Target, the ATP-cone domain of the vitamin B12-dependent ribonucleoside-diphosphate reductase from Mycobacterium tuberculosis: AKVRRRDGTLVPFDIARIEAAVTRAAREVACDDPDMPGTVAKAVADALGRGIAPVEDIQDCVEARLGEAGLDDVARVYIIYRQRRAELR

Starting binder, a nanobody (VHH) of 119 residues: EVQLVESGGGVVQPGGSLRLSCAASGFTVSGAAMYWYRQAAGIERELIASIGLSGITAYVDSVKGRFTISRDNSENTMYLQMNSLRAEDTGLYYCAADILDDPSDDNYWGQGTLVTVSS

Co-folded model of the target and the binder:
């Protein structure tokens, strides 16, 4: 999959970045499942397929996969973390 | 102090192999998502391979099957094994790290190592 950033550039989807971001969010809510971030990241990759997605759709896809796993508290922290990082840039 | 130092670049014939190293200091490689990027002349730096915290790996299509990313925690070093090299693989290769316990939202970067594939 490819990701369209807000400036219009295309970059490849990066499963390792998703895993790292989900891991950060899970630690904030004391979710200690070591396999969950990788599993979610793989599910996001599968859901995005081979198309081009705006970066905002990545956030939605991560949230949906976390919701399906019953991890709404992790999803809320993930979304907040991604918004704060974008504002700090 | 965080540092990433790439090495192993050089001149190689098409079809040849190189192994790049990214020696890390100031953090442990197991505590970061780590990446290889390359930059050809006149083009923006592009992600080509990644290794996540759990050891999950990903590659762009142009290198899949030819390049292998790995890391050795005992040497605190990430590697890129590059096989079946082609002229289009020529460029500066950078390693990058997203350190999980670091409050910065940017990657740390090395200075790059040059790979030239020429016949």

The site is mostly helical and rich in arginine. The nanobody's CDR3 loop meets target Ala20, Thr23, Arg24, Arg27 and Arg85, while CDR2 meets Asp14, Ile15, Glu19, Thr23 and Lys42. CDR1 and the framework cover target Pro12, Asp14 and Arg17. Numbering is sequential along each chain and follows no antibody scheme. All structures and binding effects here come from computation, not experiment.

## Design 1: Tyr35His and Asp102Ser

Tyr35 in CDR1 rests against target Arg17, and Asp102 in CDR3 only grazes target Arg24. So if I introduce Tyr35His and Asp102Ser, does predicted binding go down?

No, it goes up, and this design becomes the current lead. His35 hydrogen-bonds to target Asp14, while Ser102 makes no lasting contact. Binder Asp98 gains a salt bridge to target Arg17, binder Ala33 meets target Ala16, and binder Leu100 trades target Ala20 for Arg27. The smaller histidine may free Arg17 to pair with Asp98, but neither swap can be credited alone.

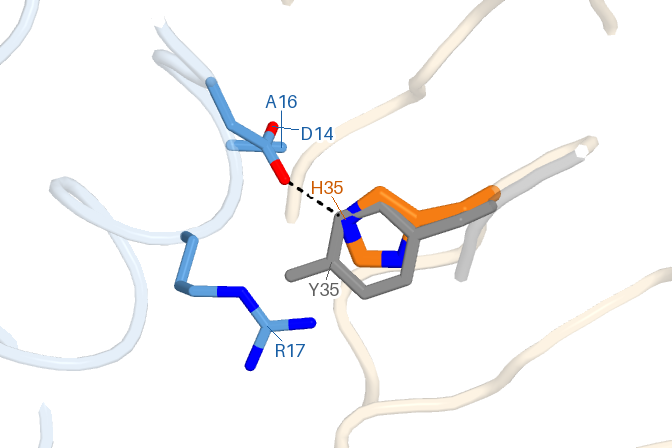
Tyr35His near target Asp14, Ala16 and Arg17, with the old side chain gray, the new one orange and target residues blue. The close-ups each come from a single predicted structure, whose polar contacts are dashed; some don't hold up in repeat predictions, and the text doesn't count them.

## Design 2: Leu100Val

Leu100 in CDR3 lies against target Thr23, Arg24 and Arg27. Can you tell me what Leu100Val does to affinity?

It raises predicted affinity, so the swap joins the current lead. Val100 keeps those contacts, adds target Ala20 and makes a backbone hydrogen bond with Arg24. Binder Asp105 also gains a backbone hydrogen bond with target Arg17. A shorter side chain probably lets the loop settle closer to the helix.

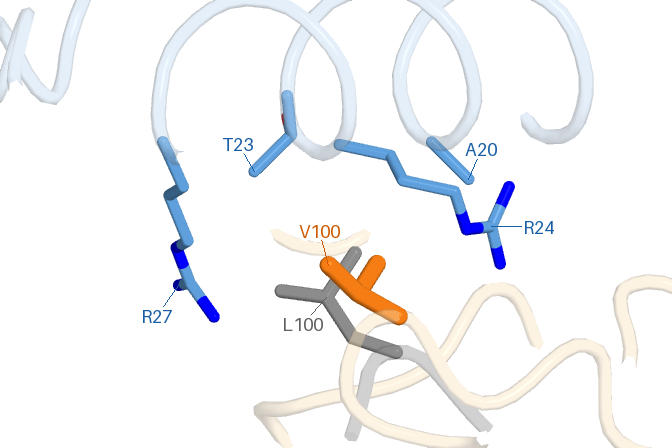
Leu100Val beside target Ala20, Thr23, Arg24 and Arg27.

## Design 3: Val100Pro

Binder Val100 now touches target Ala20, Thr23, Arg24 and Arg27. Would the Val100Pro variant bind less well than the current lead?

No, it is predicted to bind about as well, and valine stays. Pro100 loses target Arg27 but keeps the other contacts, including the backbone hydrogen bond with Arg24. Binder Ser102 gains a backbone bond with that arginine, while binder Asp105 loses its bond with target Arg17. Proline, also compact and nonpolar, seems to suit the same space.

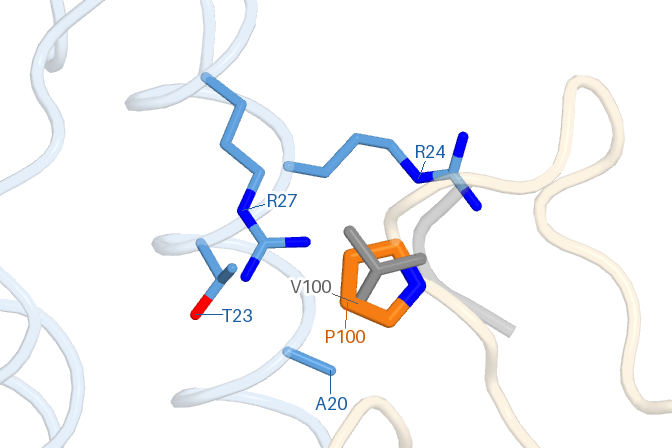
Val100Pro beside target Ala20, Thr23, Arg24 and Arg27.

## Design 4: Asp105Tyr

Asp105 in CDR3 forms a salt bridge with target Arg85 and a backbone hydrogen bond with target Arg17. In what direction, if any, would Asp105Tyr move binding?

Sharply downward in the prediction, so the swap is dropped. Tyr105 still leans on Arg85, but both polar links disappear. The nanobody shifts, bringing its His35 against target Arg17 and taking its Val60 off target Pro12. A large neutral ring is probably a poor substitute for a negative charge among these arginines.

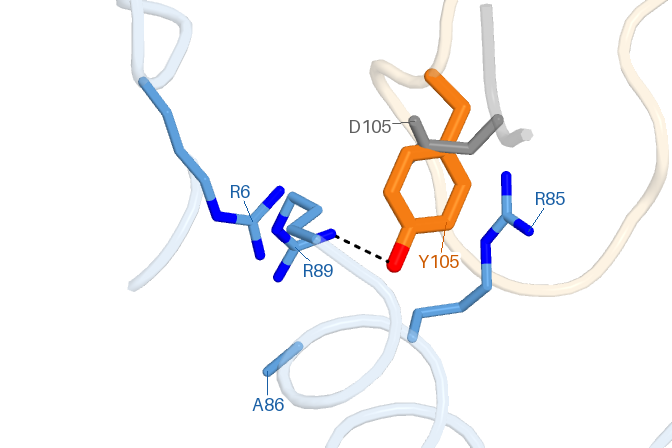
Asp105Tyr near target Arg6, Arg85, Ala86 and Arg89, with the old binder laid onto the new pose.

## Design 5: Leu53Phe

Leu53 in CDR2 sits against target Ala20 and Thr23 and makes a backbone hydrogen bond with Glu19. How does Leu53Phe change affinity?

It is expected to lower it greatly, and leucine stays. Phe53 keeps the backbone bond and the Thr23 contact, but lies against target Glu19 in place of Ala20. The rigid ring may fit the helix less well, though so modest a change in contacts does not explain the size of the loss.

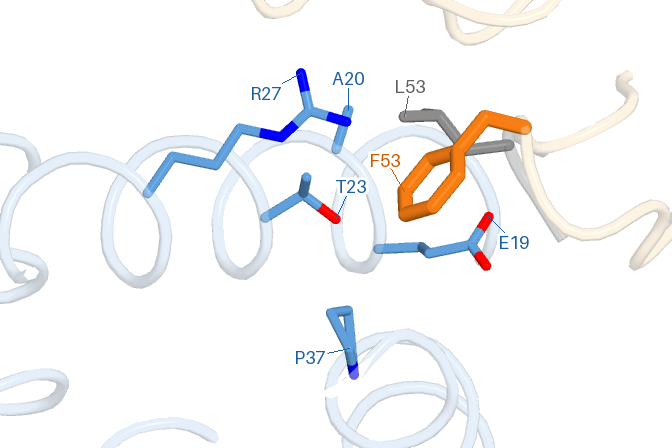
Leu53Phe among target Glu19, Ala20, Thr23, Arg27 and Pro37.

## Design 6: Val100Tyr and Asp106Asn

In CDR3, Val100 nestles against the target helix between Ala20 and Arg27, while Asp106 just brushes target Arg89. Is binding gained or reduced with Val100Tyr and Asp106Asn?

Predicted binding is much reduced, and neither swap is kept. The nanobody shifts: Tyr100 leaves the helix and only skims target Arg85, while Asn106 hydrogen-bonds to target Arg17. A few contacts form elsewhere, but binder Asp98 and Asp101 lose their salt bridges to target Arg24 and Arg27. Tyrosine may be too large for valine's place, although this pair cannot settle the cause.

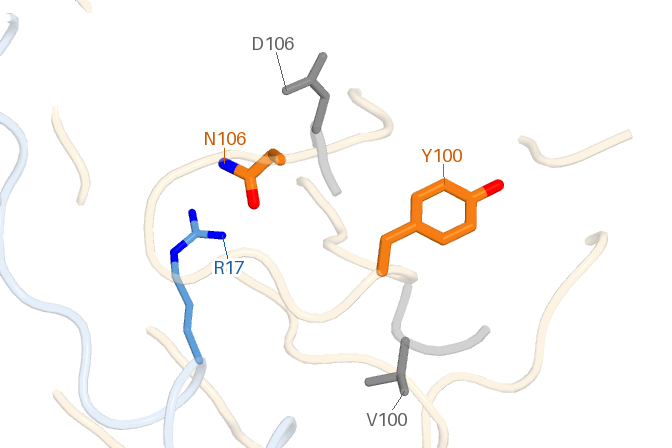
Val100Tyr and Asp106Asn with target Arg17, the old binder laid onto the new pose.

## Design 7: Asp101Lys

Asp101 in CDR3 forms a salt bridge with target Arg27. So if I reverse its charge with Asp101Lys, does binding go down?

No, predicted binding holds steady, and the current lead stands. Lys101 hardly reaches Arg27, and binder Val100 also loses touch with it. The salt bridge apparently adds little, perhaps because water competes well for charges at the edge of an interface.

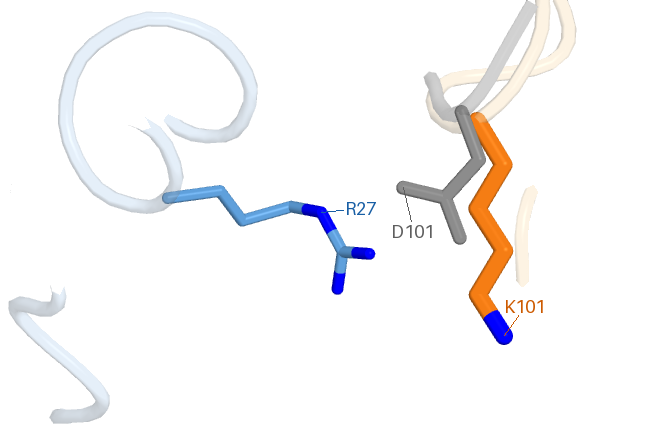
Asp101Lys beside target Arg27.

## Design 8: Ser50Lys

Ser50 in CDR2 hydrogen-bonds to target Asp14. Can you tell me what Ser50Lys does to affinity?

It lowers predicted affinity severely, so serine stays. The variant cannot be placed reliably on the target, leaving its contacts unknown. Lysine could in principle pair with an aspartate, but it may be too long for this space, and it would bring positive charge near target Arg17.

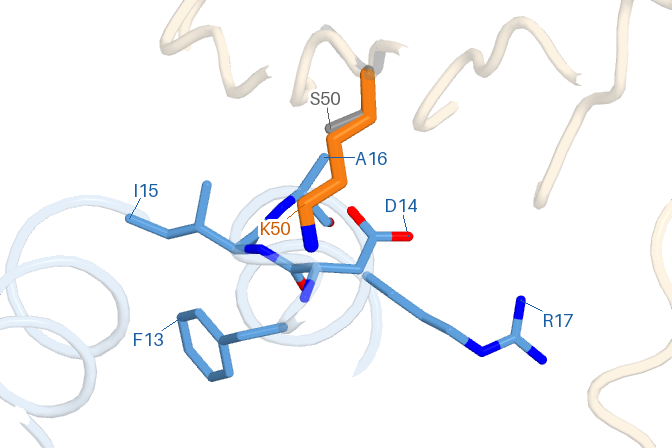
Ser50Lys laid onto the earlier design's pose, beside target Phe13 through Arg17.

## Design 9: Ile56Phe

Ile56 in CDR2 rests on target Ile15 and Lys42. Would the Ile56Phe variant bind less well than the current lead?

Yes, it is predicted to bind less well, and it is set aside. Phe56 keeps both contacts and adds target Gly38, but binder Asp105 and Asn107 lose their hydrogen bonds with target Arg17. Extra bulk in CDR2 may disturb the seating of CDR3, at a cost that outweighs the added contact.

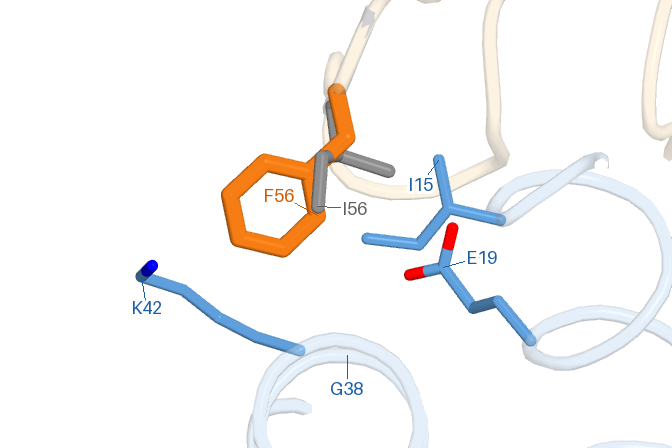
Ile56Phe among target Ile15, Glu19, Gly38 and Lys42.

## Design 10: Val100Tyr

Binder Val100 touches target Ala20, Thr23, Arg24 and Arg27, with a backbone hydrogen bond to Arg24. In what direction, if any, would Val100Tyr alone move binding?

Predicted binding moves steeply downward, and valine stays. No dependable bound arrangement emerges. Tyrosine is thus enough to cause a large loss without the Asp106Asn of design 6, probably because its ring cannot fit between loop and helix.

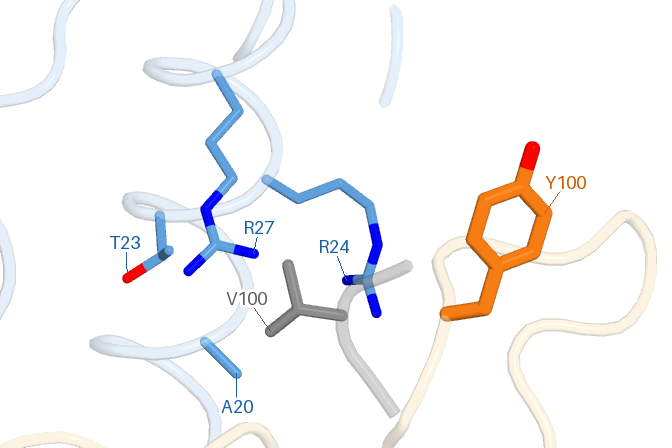
Val100Tyr laid onto the earlier design's pose, beside target Ala20, Thr23, Arg24 and Arg27.

## Design 11: Asp101Glu

Binder Asp101 pairs with target Arg27, and glutamate offers the same charge on a longer side chain. How does Asp101Glu change affinity?

It is expected to leave it about the same, so aspartate stays. Glu101 makes only glancing contact with Arg27. As with lysine, the salt bridge goes at no clear cost, which suggests a tolerant position.

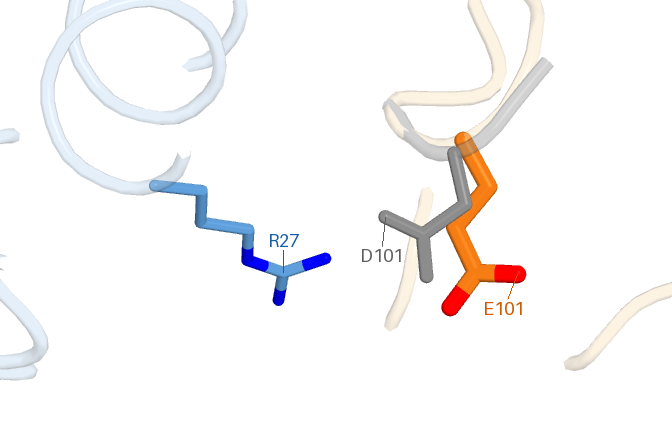
Asp101Glu beside target Arg27.

## Design 12: Ala58Val and Asp105Asn

Ala58 in CDR2 scarcely reaches target Ile15, while binder Asp105 links to target Arg17 and Arg85. Is binding gained or reduced with Ala58Val and Asp105Asn?

Reduced, by the prediction, and both swaps are dropped. Val58 now sits against Ile15, but Asn105 loses both arginines and only grazes target Arg24. Asparagine has nearly the shape of aspartate, so the missing charge is a likely cause, consistent with Asp105Tyr. The effect of Val58 cannot be separated out, however.

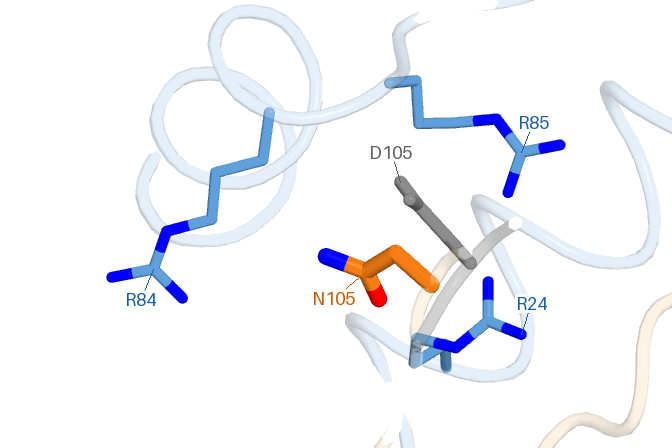
Asp105Asn near target Arg24, Arg84 and Arg85.

## Design 13: Leu53Tyr and Val100Glu

Binder Leu53 and Val100 both present nonpolar side chains to target Ala20 and Thr23, and Val100 also touches Arg24 and Arg27. So if I introduce Leu53Tyr and Val100Glu, does binding go down?

Yes, predicted binding drops a long way, and neither swap is kept. The modelled complex is too uncertain to give contacts. Tyrosine may fit poorly at 53, as phenylalanine seems to, and glutamate may be costly to bury even near arginines. Either or both could be responsible.

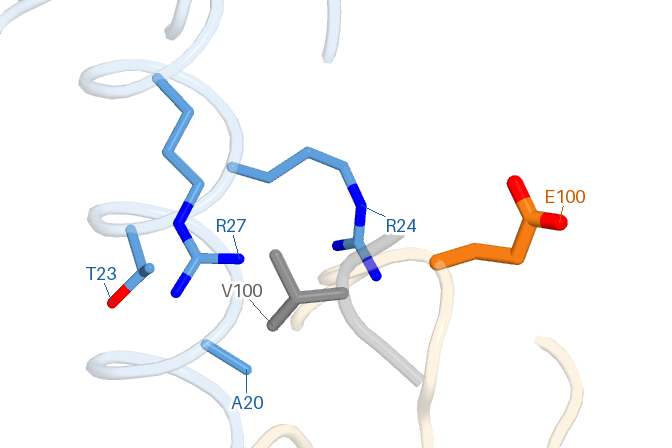
Val100Glu laid onto the earlier design's pose, beside target Ala20, Thr23, Arg24 and Arg27.

## Design 14: Gly52Thr

Gly52 in CDR2 makes only faint contact with target Ala16 and Glu19. Can you tell me what Gly52Thr does to affinity?

It raises predicted affinity, and the swap joins the current lead. Thr52 fits against target Ile15, Ala16 and Glu19 and hydrogen-bonds to Glu19. It probably fills a gap, its methyl group supplying packing and its hydroxyl a partner for the carboxylate. Binder His35 also settles against target Asp14. The gain comes even though binder Ser50 loses its bond to Asp14 and binder Ile56 leaves Ile15.

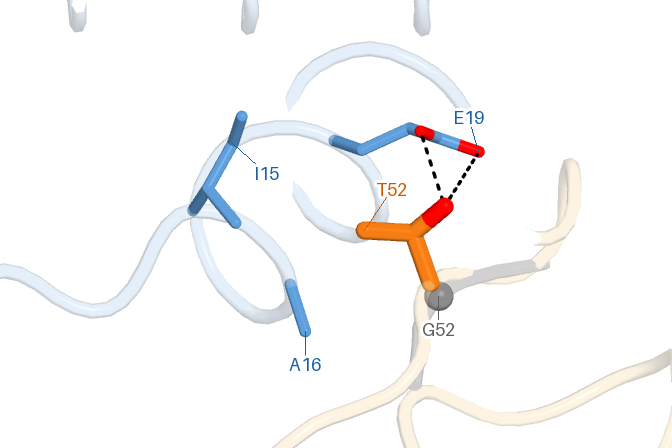
Gly52Thr beside target Ile15, Ala16 and Glu19.

## Design 15: Ile99Val

Ile99 in CDR3 holds target Arg24 through a backbone hydrogen bond. Would the Ile99Val variant bind less well than the current lead?

No, it is predicted to bind about as well, and isoleucine stays. Val99 makes the same bond. Trimming the side chain probably matters little because the contact runs through the backbone.

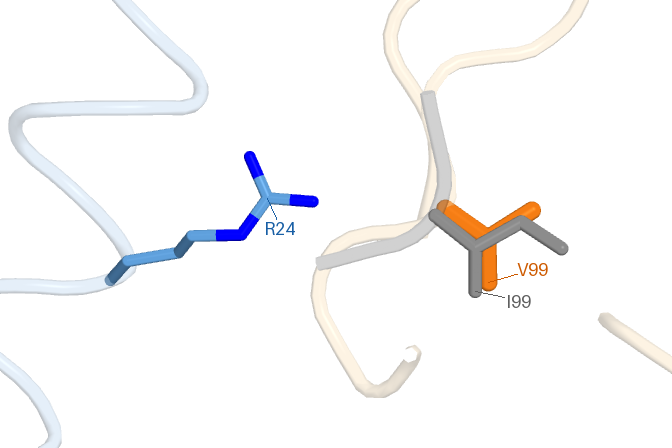
Ile99Val beside target Arg24.

## Design 16: Thr52Asn and Val100Trp

Binder Thr52 engages target Ile15, Ala16 and Glu19, while binder Val100 lies against target Ala20, Arg24 and Arg27. In what direction, if any, would Thr52Asn with Val100Trp move binding?

Far downward in the prediction, so both swaps are dropped. The nanobody finds no trustworthy placement. Given the result for tyrosine at 100, the still larger tryptophan is the likelier cause, but Asn52 is not tested alone.

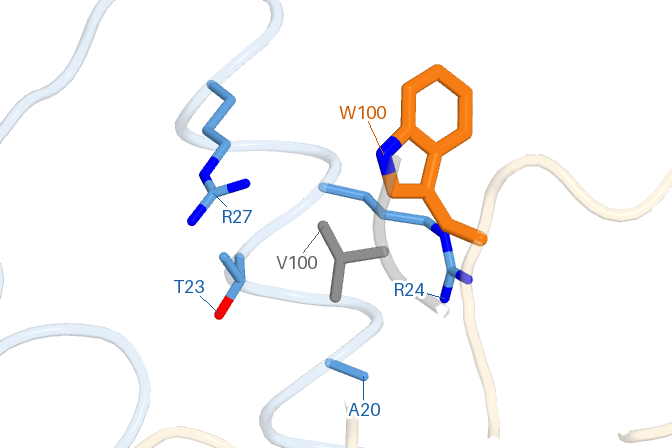
Val100Trp laid onto the earlier design's pose, beside target Ala20, Thr23, Arg24 and Arg27.

## What this target wants

The best overall is design 14, which carries Tyr35His, Gly52Thr, Leu100Val and Asp102Ser. It has a confidently modelled interface and is predicted to bind far better than the starting nanobody.

Its sequence: EVQLVESGGGVVQPGGSLRLSCAASGFTVSGAAMHWYRQAAGIERELIASITLSGITAYVDSVKGRFTISRDNSENTMYLQMNSLRAEDTGLYYCAADIVDSPSDDNYWGQGTLVTVSS

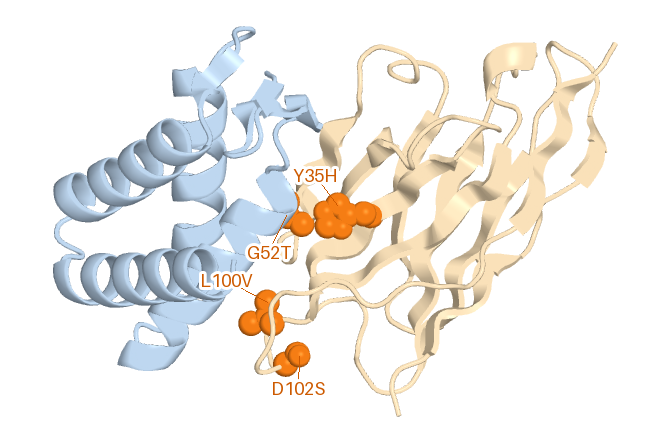
The final complex, with the target pale blue, the binder pale orange and side chains that differ from the start as orange spheres.

The predictions favor compact side chains against the target helix from Ile15 to Arg27. On the binder, that means threonine at 52 to pack and hydrogen-bond to target Glu19, leucine at 53, and valine at 100, where proline does about as well. Nearby, they prefer isoleucine to phenylalanine at 56. Histidine at 35 supplies a hydrogen bond to target Asp14, though its benefit is seen only together with Asp102Ser.

They also favor acidic CDR3 residues in particular places. Binder Asp105 pairs with target Arg85, and both designs that replace it fare worse. Binder Asp98 bridges target Arg17 and Arg24, though no swap tests it. By contrast, binder position 101 accepts either charge, and 99 accepts valine.

The predictions argue against aromatic rings at binder positions 53, 56 and 100, lysine at 50, and removing the negative charge at 105.